Mutating an antibody against a FliN-like domain

An arginine on a target helix sits at the center of this site, with acidic residues and hydrophobic side chains on the neighboring turns. The target is a flagellar motor switch protein FliN-like C-terminal domain-containing protein from Candidatus Curtissbacteria, and the binder is an antibody Fv. Every structure and binding outcome here comes from computation, with no experimental measurement behind it.

Target sequence: MVGKDREDFASGLEGMVRERTGAELADVRALTELDVTELIRDLDVTTNTLLQIERIPKEMRSQDVKGQHLFNCGKVTVLNSVLTLLGQEKVVQAITRRAEAIREDRRREPAVSNF

Starting antibody: VH: QVQLVQSGAEVKKPGSSVKVSCKASGGDLMFPLISWVRQAPGQGLEWMGWILPVADRQNYAQKFQGRVIITADESSNTAYMELNSLKSEDTAVYYCAKEEYFSDSFGNSYPVNALVIWGQGTMVTVSS VL: DIVLTQTPLSLPVSLGDQASISCRSSQSVVKRRGRDDLHWYLQKPGQSPKLLIYKASNRFSGVPDRFSGSGSGTDFTLKISRVEAEDLGVYFCSQPGKHLRITFGAGTKLELK

Folding the sequences together gives this model.
Amino acid sequence: MVGKDREDFASGLEGMVRERTGAELADVRALTELDVTELIRDLDVTTNTLLQIERIPKEMRSQDVKGQHLFNCGKVTVLNSVLTLLGQEKVVQAITRRAEAIREDRRREPAVSNF
Amino acid sequence: QVQLVQSGAEVKKPGSSVKVSCKASGGDLMFPLISWVRQAPGQGLEWMGWILPVADRQNYAQKFQGRVIITADESSNTAYMELNSLKSEDTAVYYCAKEEYFSDSFGNSYPVNALVIWGQGTMVTVSS
Amino acid sequence: DIVLTQTPLSLPVSLGDQASISCRSSQSVVKRRGRDDLHWYLQKPGQSPKLLIYKASNRFSGVPDRFSGSGSGTDFTLKISRVEAEDLGVYFCSQPGKHLRITFGAGTKLELK
């Protein structure tokens, strides 16, 4: 947790992203509206990847698929946290609600679905 | 495969507006950026702007700022491009195009940042 | 704003020729995940553009191996080792930049002599 200084906060956020995802976040002090848009795209894409992995029944997942699932869950968690700290709570909620709606629709589908 | 199907050709008078639709089928429109690109007869490609539908965020080329409005409707899986105050120079084919993401061998996904799926195009003719 | 300059603008060929198209960027093209964000599209007559090469050198799905892309930074090249009739059309290079504001080169028309 960074202190109240914006430079301390920015350094802490950059470190958190690197530590949790292995990715390098650009200098947070220089983040623009378009940098925030990039993070939203990452969350959206990562969430959809997770939804695709979930089409594979849990008992049929290989060790590689299980690792991919764990990695993408962690990435979503970090991106949700980062975007929330950047004041994007409503977008995070919108992506989350869309993913849950897809999961709910799948509970109504036949057991076999298209990839 | 995702397909983008656009609305039909239009003939417009100068000073009017046009609104072109772009419906996704076989997949979700809500994946990354949707761009609009136009091509005047015999000319090259010109990017007009994009929308990130999930966040309702848009970015417009400076040339079109103030004249173009890009929207998306999640419930109908359709994006729209509206161009106002039409001039004869706006006579062109208008395309919607969608990016896709790349999955690596470790299961990471990230945007390709390229226009992968294109609509068939919509001819808009502005006759004086 | 990044300007992409393609040369030549018109490239007359005979079938079976090797063809080479250049795209020069006014600034270094953005690298993401270690690769240059520079793409190539083919627009055949009467058709929508199609993605051909992404991130400088990667062939998109279904693109024959006679197409290759190369280059980095500001200078990029698309090569066709043996031109076929289906390759005729206009080739565009493109880049999204760090702001995802897409620019295109003016195009190179590959046409029969």
């Amino acid at each position: 947790m960074v202190g109240k200084d914006r430079e301390d906060f920015a350094s802490g956020l950059e470190g958190m992203v690197r530590e949790r995802t292995g990715a390098e976040l650009a200098d947070v002090r220089a983040l623009t509206e378009l940098d925030v848009t990039e993070l939203i795209r990452d969350l959206d894409v990562t969430t959809n990847t997770l939804l695709q992995i979930e089409r594979i029944p849990k008992e049929m997942r290989s060790q590689d698929v299980k690792g991919q699932h764990l990695f993408n869950c962690g990435k979503v968690t970090v991106l949700n946290s980062v975007l929330t700290l950047l004041g994007q709570e409503k977008v995070v909620q919108a992506i989350t609600r869309r993913a849950e709606a897809i999961r709910e629709d799948r509970r109504r589908e036949p057991a076999v679905s298209n990839f | 495969q995702v397909q983008l199907v656009q609305s039909g050709a239009e003939v417009k008078k100068p000073g009017s507006s046009v609104k072109v639709s772009c419906k996704a089928s076989g997949g979700d429109l809500m994946f990354p950026l949707i761009s609009w690109v136009r091509q005047a007869p015999g000319q090259g490609l010109e990017w007009m702007g994009w929308i990130l539908p999930v966040a309702d965020r848009q970015n417009y080329a400076q040339k079109f700022q103030g004249r173009v409005i890009i929207t998306a409707d999640e419930s109908s899986n359709t994006a729209y491009m509206e161009l106002n105050s039409l001039k004869s120079e706006d006579t062109a084919v208008y395309y919607c195009a969608k990016e896709e993401y790349f999955s690596d061998s470790f299961g990471n996904s990230y945007p390709v940042n390229a226009l992968v799926i294109w609509g068939q195009g919509t001819m808009v003719t502005v006759s004086s | 704003d990044i300007v992409l300059t393609q040369t030549p603008l018109s490239l007359p060929v005979s079938l079976g020729d090797q063809a080479s198209i250049s795209c020069r960027s006014s600034q270094s093209v953005v690298k993401r995940r270690g690769r240059d964000d520079l793409h190539w599209y083919l627009q055949k007559p009467g058709q929508s553009p199609k993605l051909l090469i992404y991130k400088a050198s990667n062939r998109f799905s279904g693109v024959p191996d006679r197409f290759s892309g190369s280059g980095s930074g500001t200078d990029f090249t698309l090569k066709i080792s043996r031109v076929e009739a289906e390759d005729l059309g206009v080739y565009f290079c493109s880049q999204p930049g760090k702001h995802l504001r897409i620019t295109f080169g003016a195009g190179t028309k590959l046409e029969l002599k």

Numbering runs sequentially along each chain, without a standard antibody scheme. In the starting model, target R41 is surrounded by heavy-chain L33, L52, E99, P111 and N113 and light-chain L100. CDR-H2 covers target T37, I40 and V91, while CDR-H3 reaches along the helix to target V45 and T49.

1. The first design combines heavy-chain P32S in CDR-H1 and R57Y in CDR-H2, and the change is predicted to be neutral for binding. The proline only grazes target R41, and serine makes no lasting contact. The tyrosine replaces a loosely placed arginine, resting on target E33 and V36 and hydrogen-bonding to Q88. The pose also shifts: heavy-chain F31 and V54 gain hydrophobic contacts with target A94, I95 and V91, while heavy-chain A55 and P111 give some up. Gains and losses may cancel, and the starting design stays.

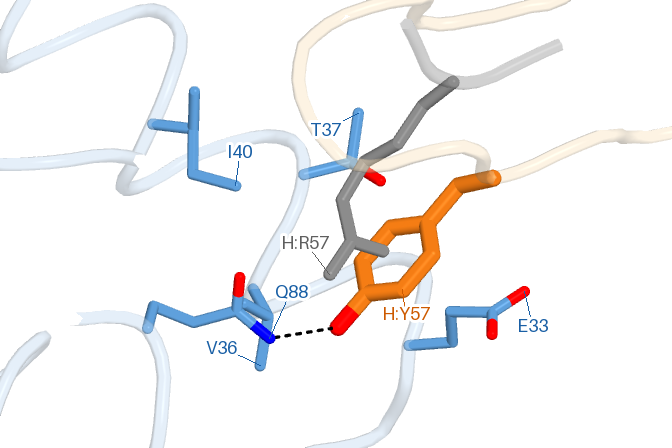
Heavy-chain R57Y near target E33, V36, T37, I40 and Q88, with the old side chain gray, the new one orange and target residues blue. Dashes in these pictures mark polar contacts in a single prediction; a bond that most other predictions lack is treated as absent in the text.

2. Heavy-chain F106S and G107D, both in CDR-H3, probably leave predicted affinity unchanged. The phenylalanine only brushes target Q68, and the glycine backbone hydrogen-bonds to target N72. Neither replacement holds a contact. Heavy-chain R57 gains hydrogen bonds to target T37 and the E33 backbone, which may compensate. The pair is not kept.

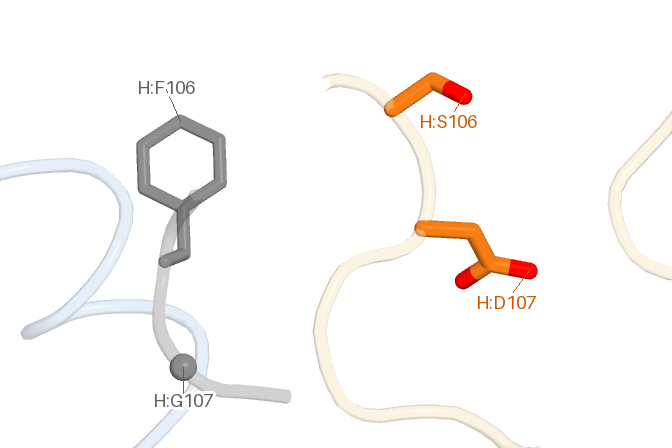
Heavy-chain F106S and G107D, with the old binder overlaid on the new pose and no target residue near enough to draw.

3. Under heavy-chain A55I and R57H, predicted binding is impaired. The small alanine fits against target I40 and V91, whereas isoleucine reaches only V91. Histidine loses the arginine's faint contacts, and light-chain L100 leaves target E38. A branched side chain may fit this spot poorly, though either mutation could be responsible.

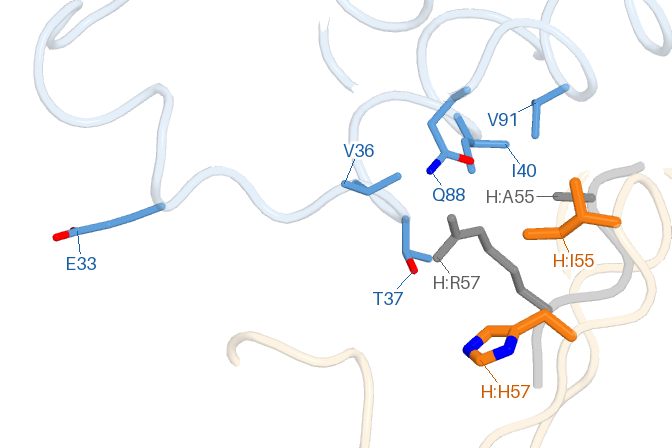
Heavy-chain A55I and R57H near target V36, T37, I40, Q88 and V91.

4. Carrying heavy-chain L33F and A55S, the modelled complex appears less stable than the best design so far. Phenylalanine lies against target R41 just as leucine does, but serine keeps only a slight hold on target I40 and V91. A hydroxyl is plausibly a poor match for those hydrocarbon side chains, although the added bulk in CDR-H1 may also matter. New contacts between heavy-chain Y101 and target D44 do not rescue the design.

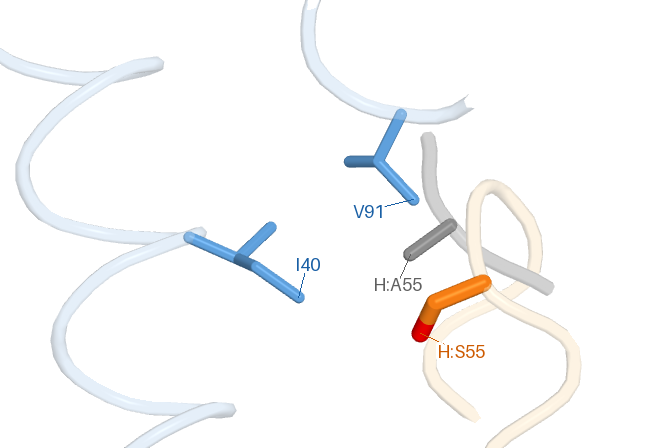
Heavy-chain A55S beside target I40 and V91.

5. For heavy-chain W50F with L52P, the predicted verdict is a greatly impaired binder. In the starting design these CDR-H2 residues cover the helix face, tryptophan on target T37 and leucine on target I40 and R41. The variant cannot be placed reliably, so its contacts are unknown. Both replacements are smaller, and proline may also distort the backbone.

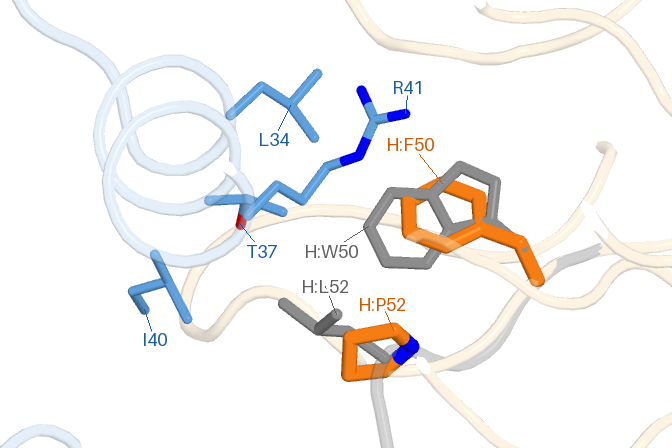
Heavy-chain W50F and L52P, overlaid on the earlier design's pose, near target L34, T37, I40 and R41.

6. Heavy-chain F31I with L52S is predicted to hurt binding badly, and again the model finds no trustworthy pose. The phenylalanine is only at the fringe of target D44 and N48, which makes the leucine the likelier loss. A short, polar serine would struggle to cover target I40 in its place.

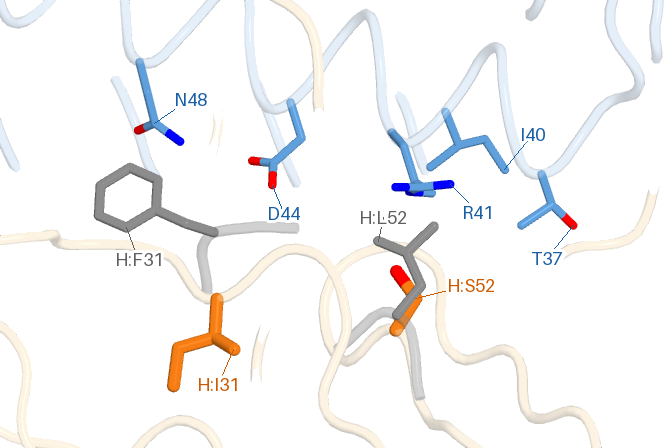
Heavy-chain F31I and L52S near target T37, I40, R41, D44 and N48.

7. Heavy-chain E99A, alone in CDR-H3, seems to make little difference to predicted affinity. The glutamate lies against target R41 and forms a salt bridge with it, while alanine has no stable contact. Burying charges costs them their water, so a salt bridge can be worth less than it looks, which may be the case here. The glutamate stays.

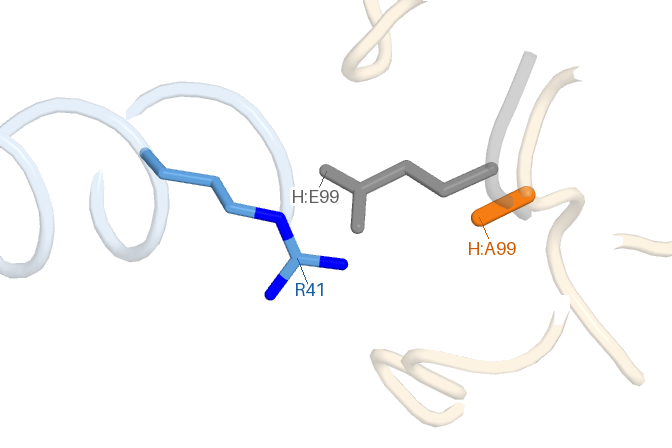
Heavy-chain E99A beside target R41.

8. With heavy-chain P32T alone, predicted binding is improved. The proline skims target R41 and threonine makes no persistent contact, so the effect is probably indirect. Heavy-chain F31 settles on target A94 and I95, and heavy-chain V54 on target V91, while heavy-chain A55 releases target I40 and V91 and heavy-chain P111 releases target R41. The same exchange occurs in design 1 without benefit, so these contacts do not fully explain the gain. This becomes the best design so far, and P32T is carried forward.

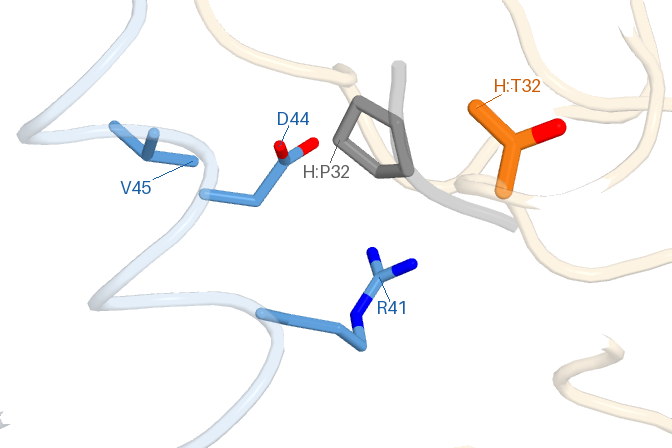
Heavy-chain P32T near target R41, D44 and V45.

9. Carrying heavy-chain L52T and S109T, the complex is predicted to be far less stable than the best design so far. Beforehand, leucine rests on target I40 and serine, in CDR-H3, on target N48. Afterward, no dependable pose emerges. Proline, serine and threonine at heavy-chain position 52 all accompany this result, which points to a need for leucine's hydrophobic reach, although each comes with a second mutation.

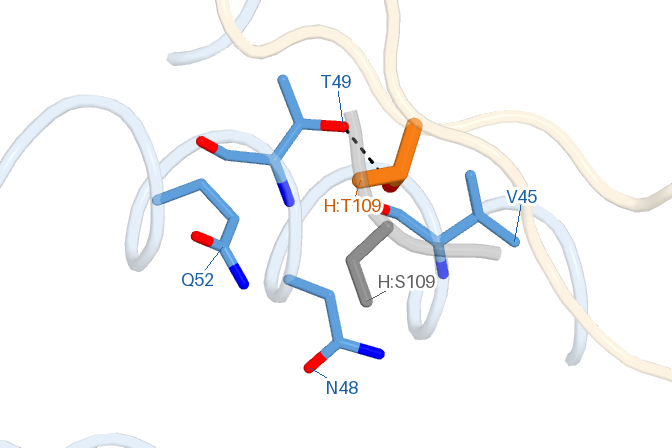
Heavy-chain S109T near target V45, N48, T49 and Q52.

10. Heavy-chain W50Q with Y101K gives a weaker predicted binder. Glutamine drops the tryptophan's contact with target T37. The CDR-H3 tyrosine hydrogen-bonds to target D44 and spreads over D44, V45 and N48, whereas lysine forms a salt bridge with D44 and lies only on V45. Light-chain H99 also loses a hydrogen bond to target D35. The new charge pair apparently cannot make up for the lost aromatic surfaces.

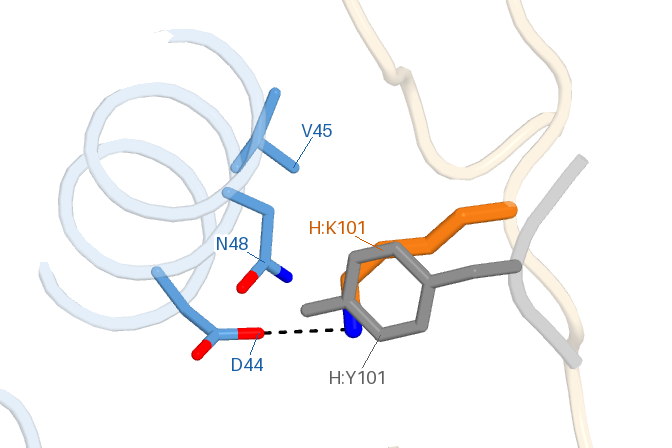
Heavy-chain Y101K beside target D44, V45 and N48.

11. Heavy-chain F106S with light-chain L100H, in CDR-L3, is predicted to help binding. Heavy-chain position 106 stays peripheral, trading a glancing contact with target Q68 for one with I53. The light-chain leucine simply leans on target E38 and R41, while histidine still touches R41 and hydrogen-bonds to both residues. A ring that can donate and accept suits these opposite charges, so it is the likelier contributor, even though light-chain R32 loses its salt bridge to target E38. Both mutations join the best design so far.

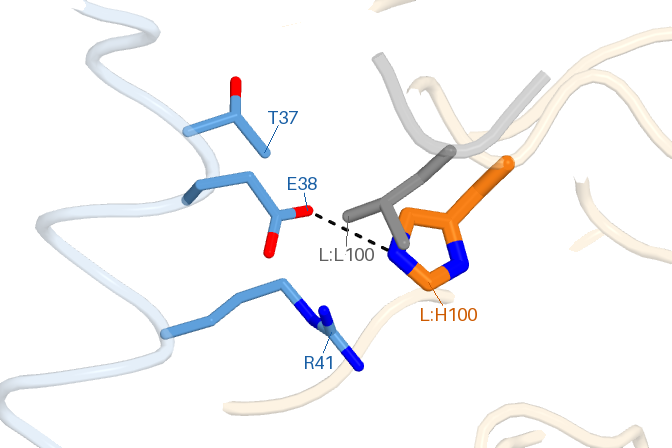
Light-chain L100H beside target T37, E38 and R41.

12. Heavy-chain F31A with G107P brings a likely loss of predicted affinity. The phenylalanine now covers target A94, I95 and R98, whereas alanine touches target D44 instead, and heavy-chain M30 takes over A94 and I95. Proline meets target I53, where glycine skirts T49 and Q52. Other contacts with target R41, N48 and T49 disappear. Losing the ring and stiffening CDR-H3 could each contribute.

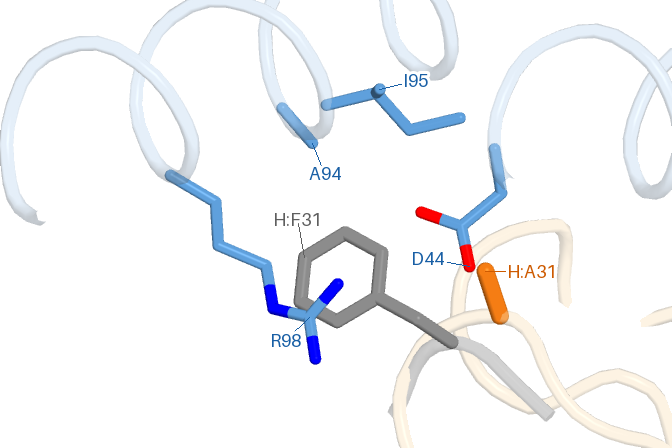
Heavy-chain F31A near target D44, A94, I95 and R98.

13. Under heavy-chain L33Q and light-chain H100Y, computed binding is impaired. Glutamine stays against target R41 and adds a hydrogen bond. Tyrosine keeps the histidine's interactions and also lies on target E38, whose salt bridge with light-chain R32 returns. These apparent gains do not explain the result. One possibility is that glutamine costs more to bury than its hydrogen bond repays. Neither mutation is kept.

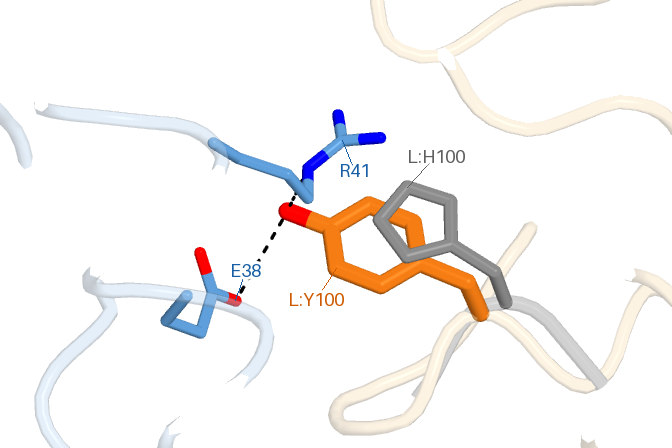
Light-chain H100Y beside target E38 and R41.

14. Carrying heavy-chain Y101F and G107D, the modelled complex appears much less stable than the best design so far. Phenylalanine keeps the ring on target V45 and N48 but, lacking a hydroxyl, loses target D44. Aspartate gives up the glycine's slight contacts, and heavy-chain N108 leaves target T49. Since G107D is tolerated in design 2, the missing hydroxyl is the main suspect, though that design has a different background.

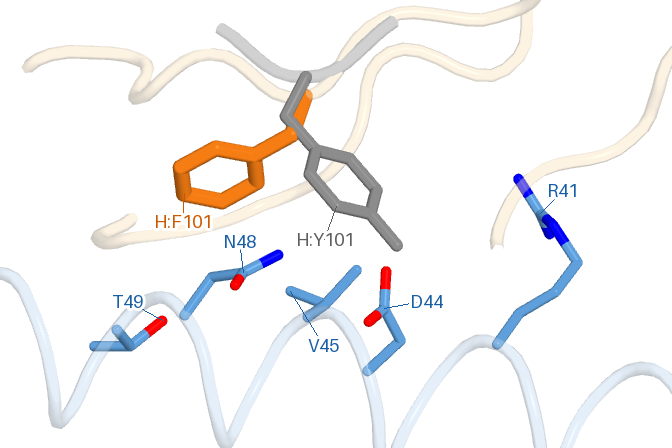
Heavy-chain Y101F near target R41, D44, V45, N48 and T49.

15. For heavy-chain P111Y with light-chain H100Y, the predicted verdict is an improved binder. The CDR-H3 proline touches only target V45, while tyrosine spans R41 and V45 and hydrogen-bonds to D44. The light-chain tyrosine lies on target E38 and R41, keeping the histidine's hydrogen bond to E38 but not to R41. Heavy-chain S109 gains a hydrogen bond to target N48, and light-chain R32 regains its salt bridge. Comparison with design 13 suggests that P111Y drives the gain and L33Q the earlier loss, but neither is tested alone. Both tyrosines are carried forward.

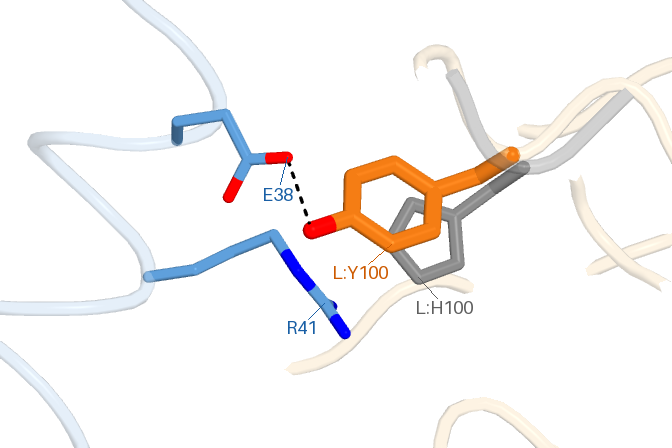
Light-chain H100Y with target E38 and R41.

16. Heavy-chain S109F with Y110K is predicted to hurt binding. The serine hydrogen-bonds to target N48 and, through its backbone, to T49. Phenylalanine rests on target N48 and Q52 without those bonds, and lysine loses the tyrosine's faint contact with target V45. Light-chain R33 also comes close to target K75, a like charge. Bulk seems a poor substitute for hydrogen bonding on this polar stretch, and the pair is dropped.

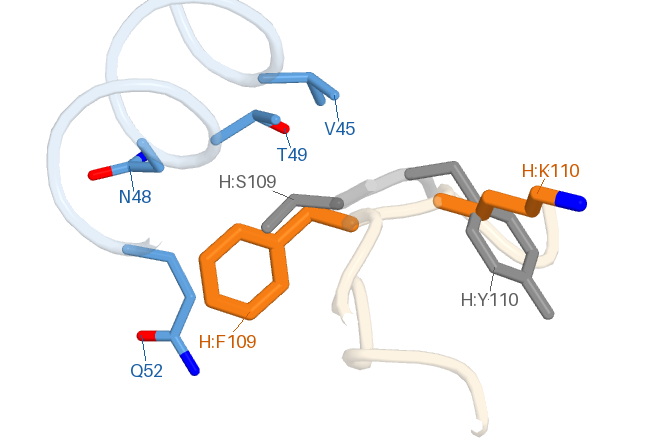
Heavy-chain S109F and Y110K near target V45, N48, T49 and Q52.

The best overall is design 15, which differs from the start by heavy-chain P32T, F106S and P111Y and light-chain L100Y. It is predicted to bind far better than the starting antibody, with a confidently modelled interface.

Final antibody: VH: QVQLVQSGAEVKKPGSSVKVSCKASGGDLMFTLISWVRQAPGQGLEWMGWILPVADRQNYAQKFQGRVIITADESSNTAYMELNSLKSEDTAVYYCAKEEYFSDSSGNSYYVNALVIWGQGTMVTVSS VL: DIVLTQTPLSLPVSLGDQASISCRSSQSVVKRRGRDDLHWYLQKPGQSPKLLIYKASNRFSGVPDRFSGSGSGTDFTLKISRVEAEDLGVYFCSQPGKHYRITFGAGTKLELK

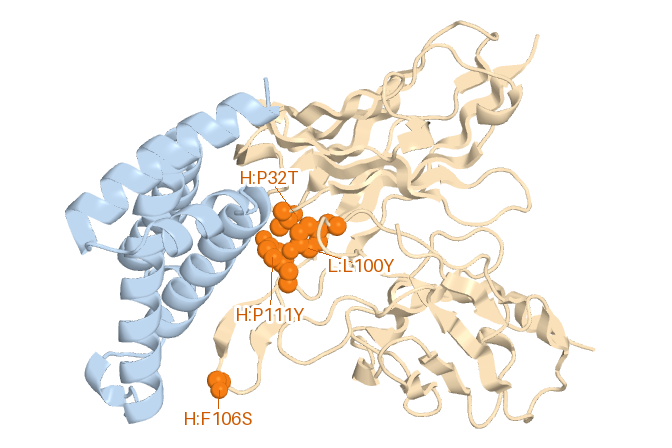
The final complex, with the target pale blue, the binder pale orange and side chains that differ from the start as orange spheres.

The predictions favor a binder that covers the helix around target R41 with rings that can also hydrogen-bond. Tyrosines at heavy-chain 101 and 111 engage target D44 and V45, and histidine or tyrosine at light-chain 100 suits target E38 and R41. Hydrophobic contacts come from heavy-chain L33 on target R41, W50 on T37, L52 on I40, V54 on V91 and F31 on A94 and I95. A small polar serine at heavy-chain 109 suits target N48 and T49, and threonine at heavy-chain 32 seems to help indirectly. The heavy-chain E99 salt bridge appears dispensable.

Most of this evidence comes from paired mutations. With that caution, the predictions argue most strongly against shortening heavy-chain L52 or removing the hydroxyl of heavy-chain Y101. They also disfavor shrinking heavy-chain W50, replacing heavy-chain L33, enlarging heavy-chain A55 or S109, and putting alanine in place of heavy-chain F31.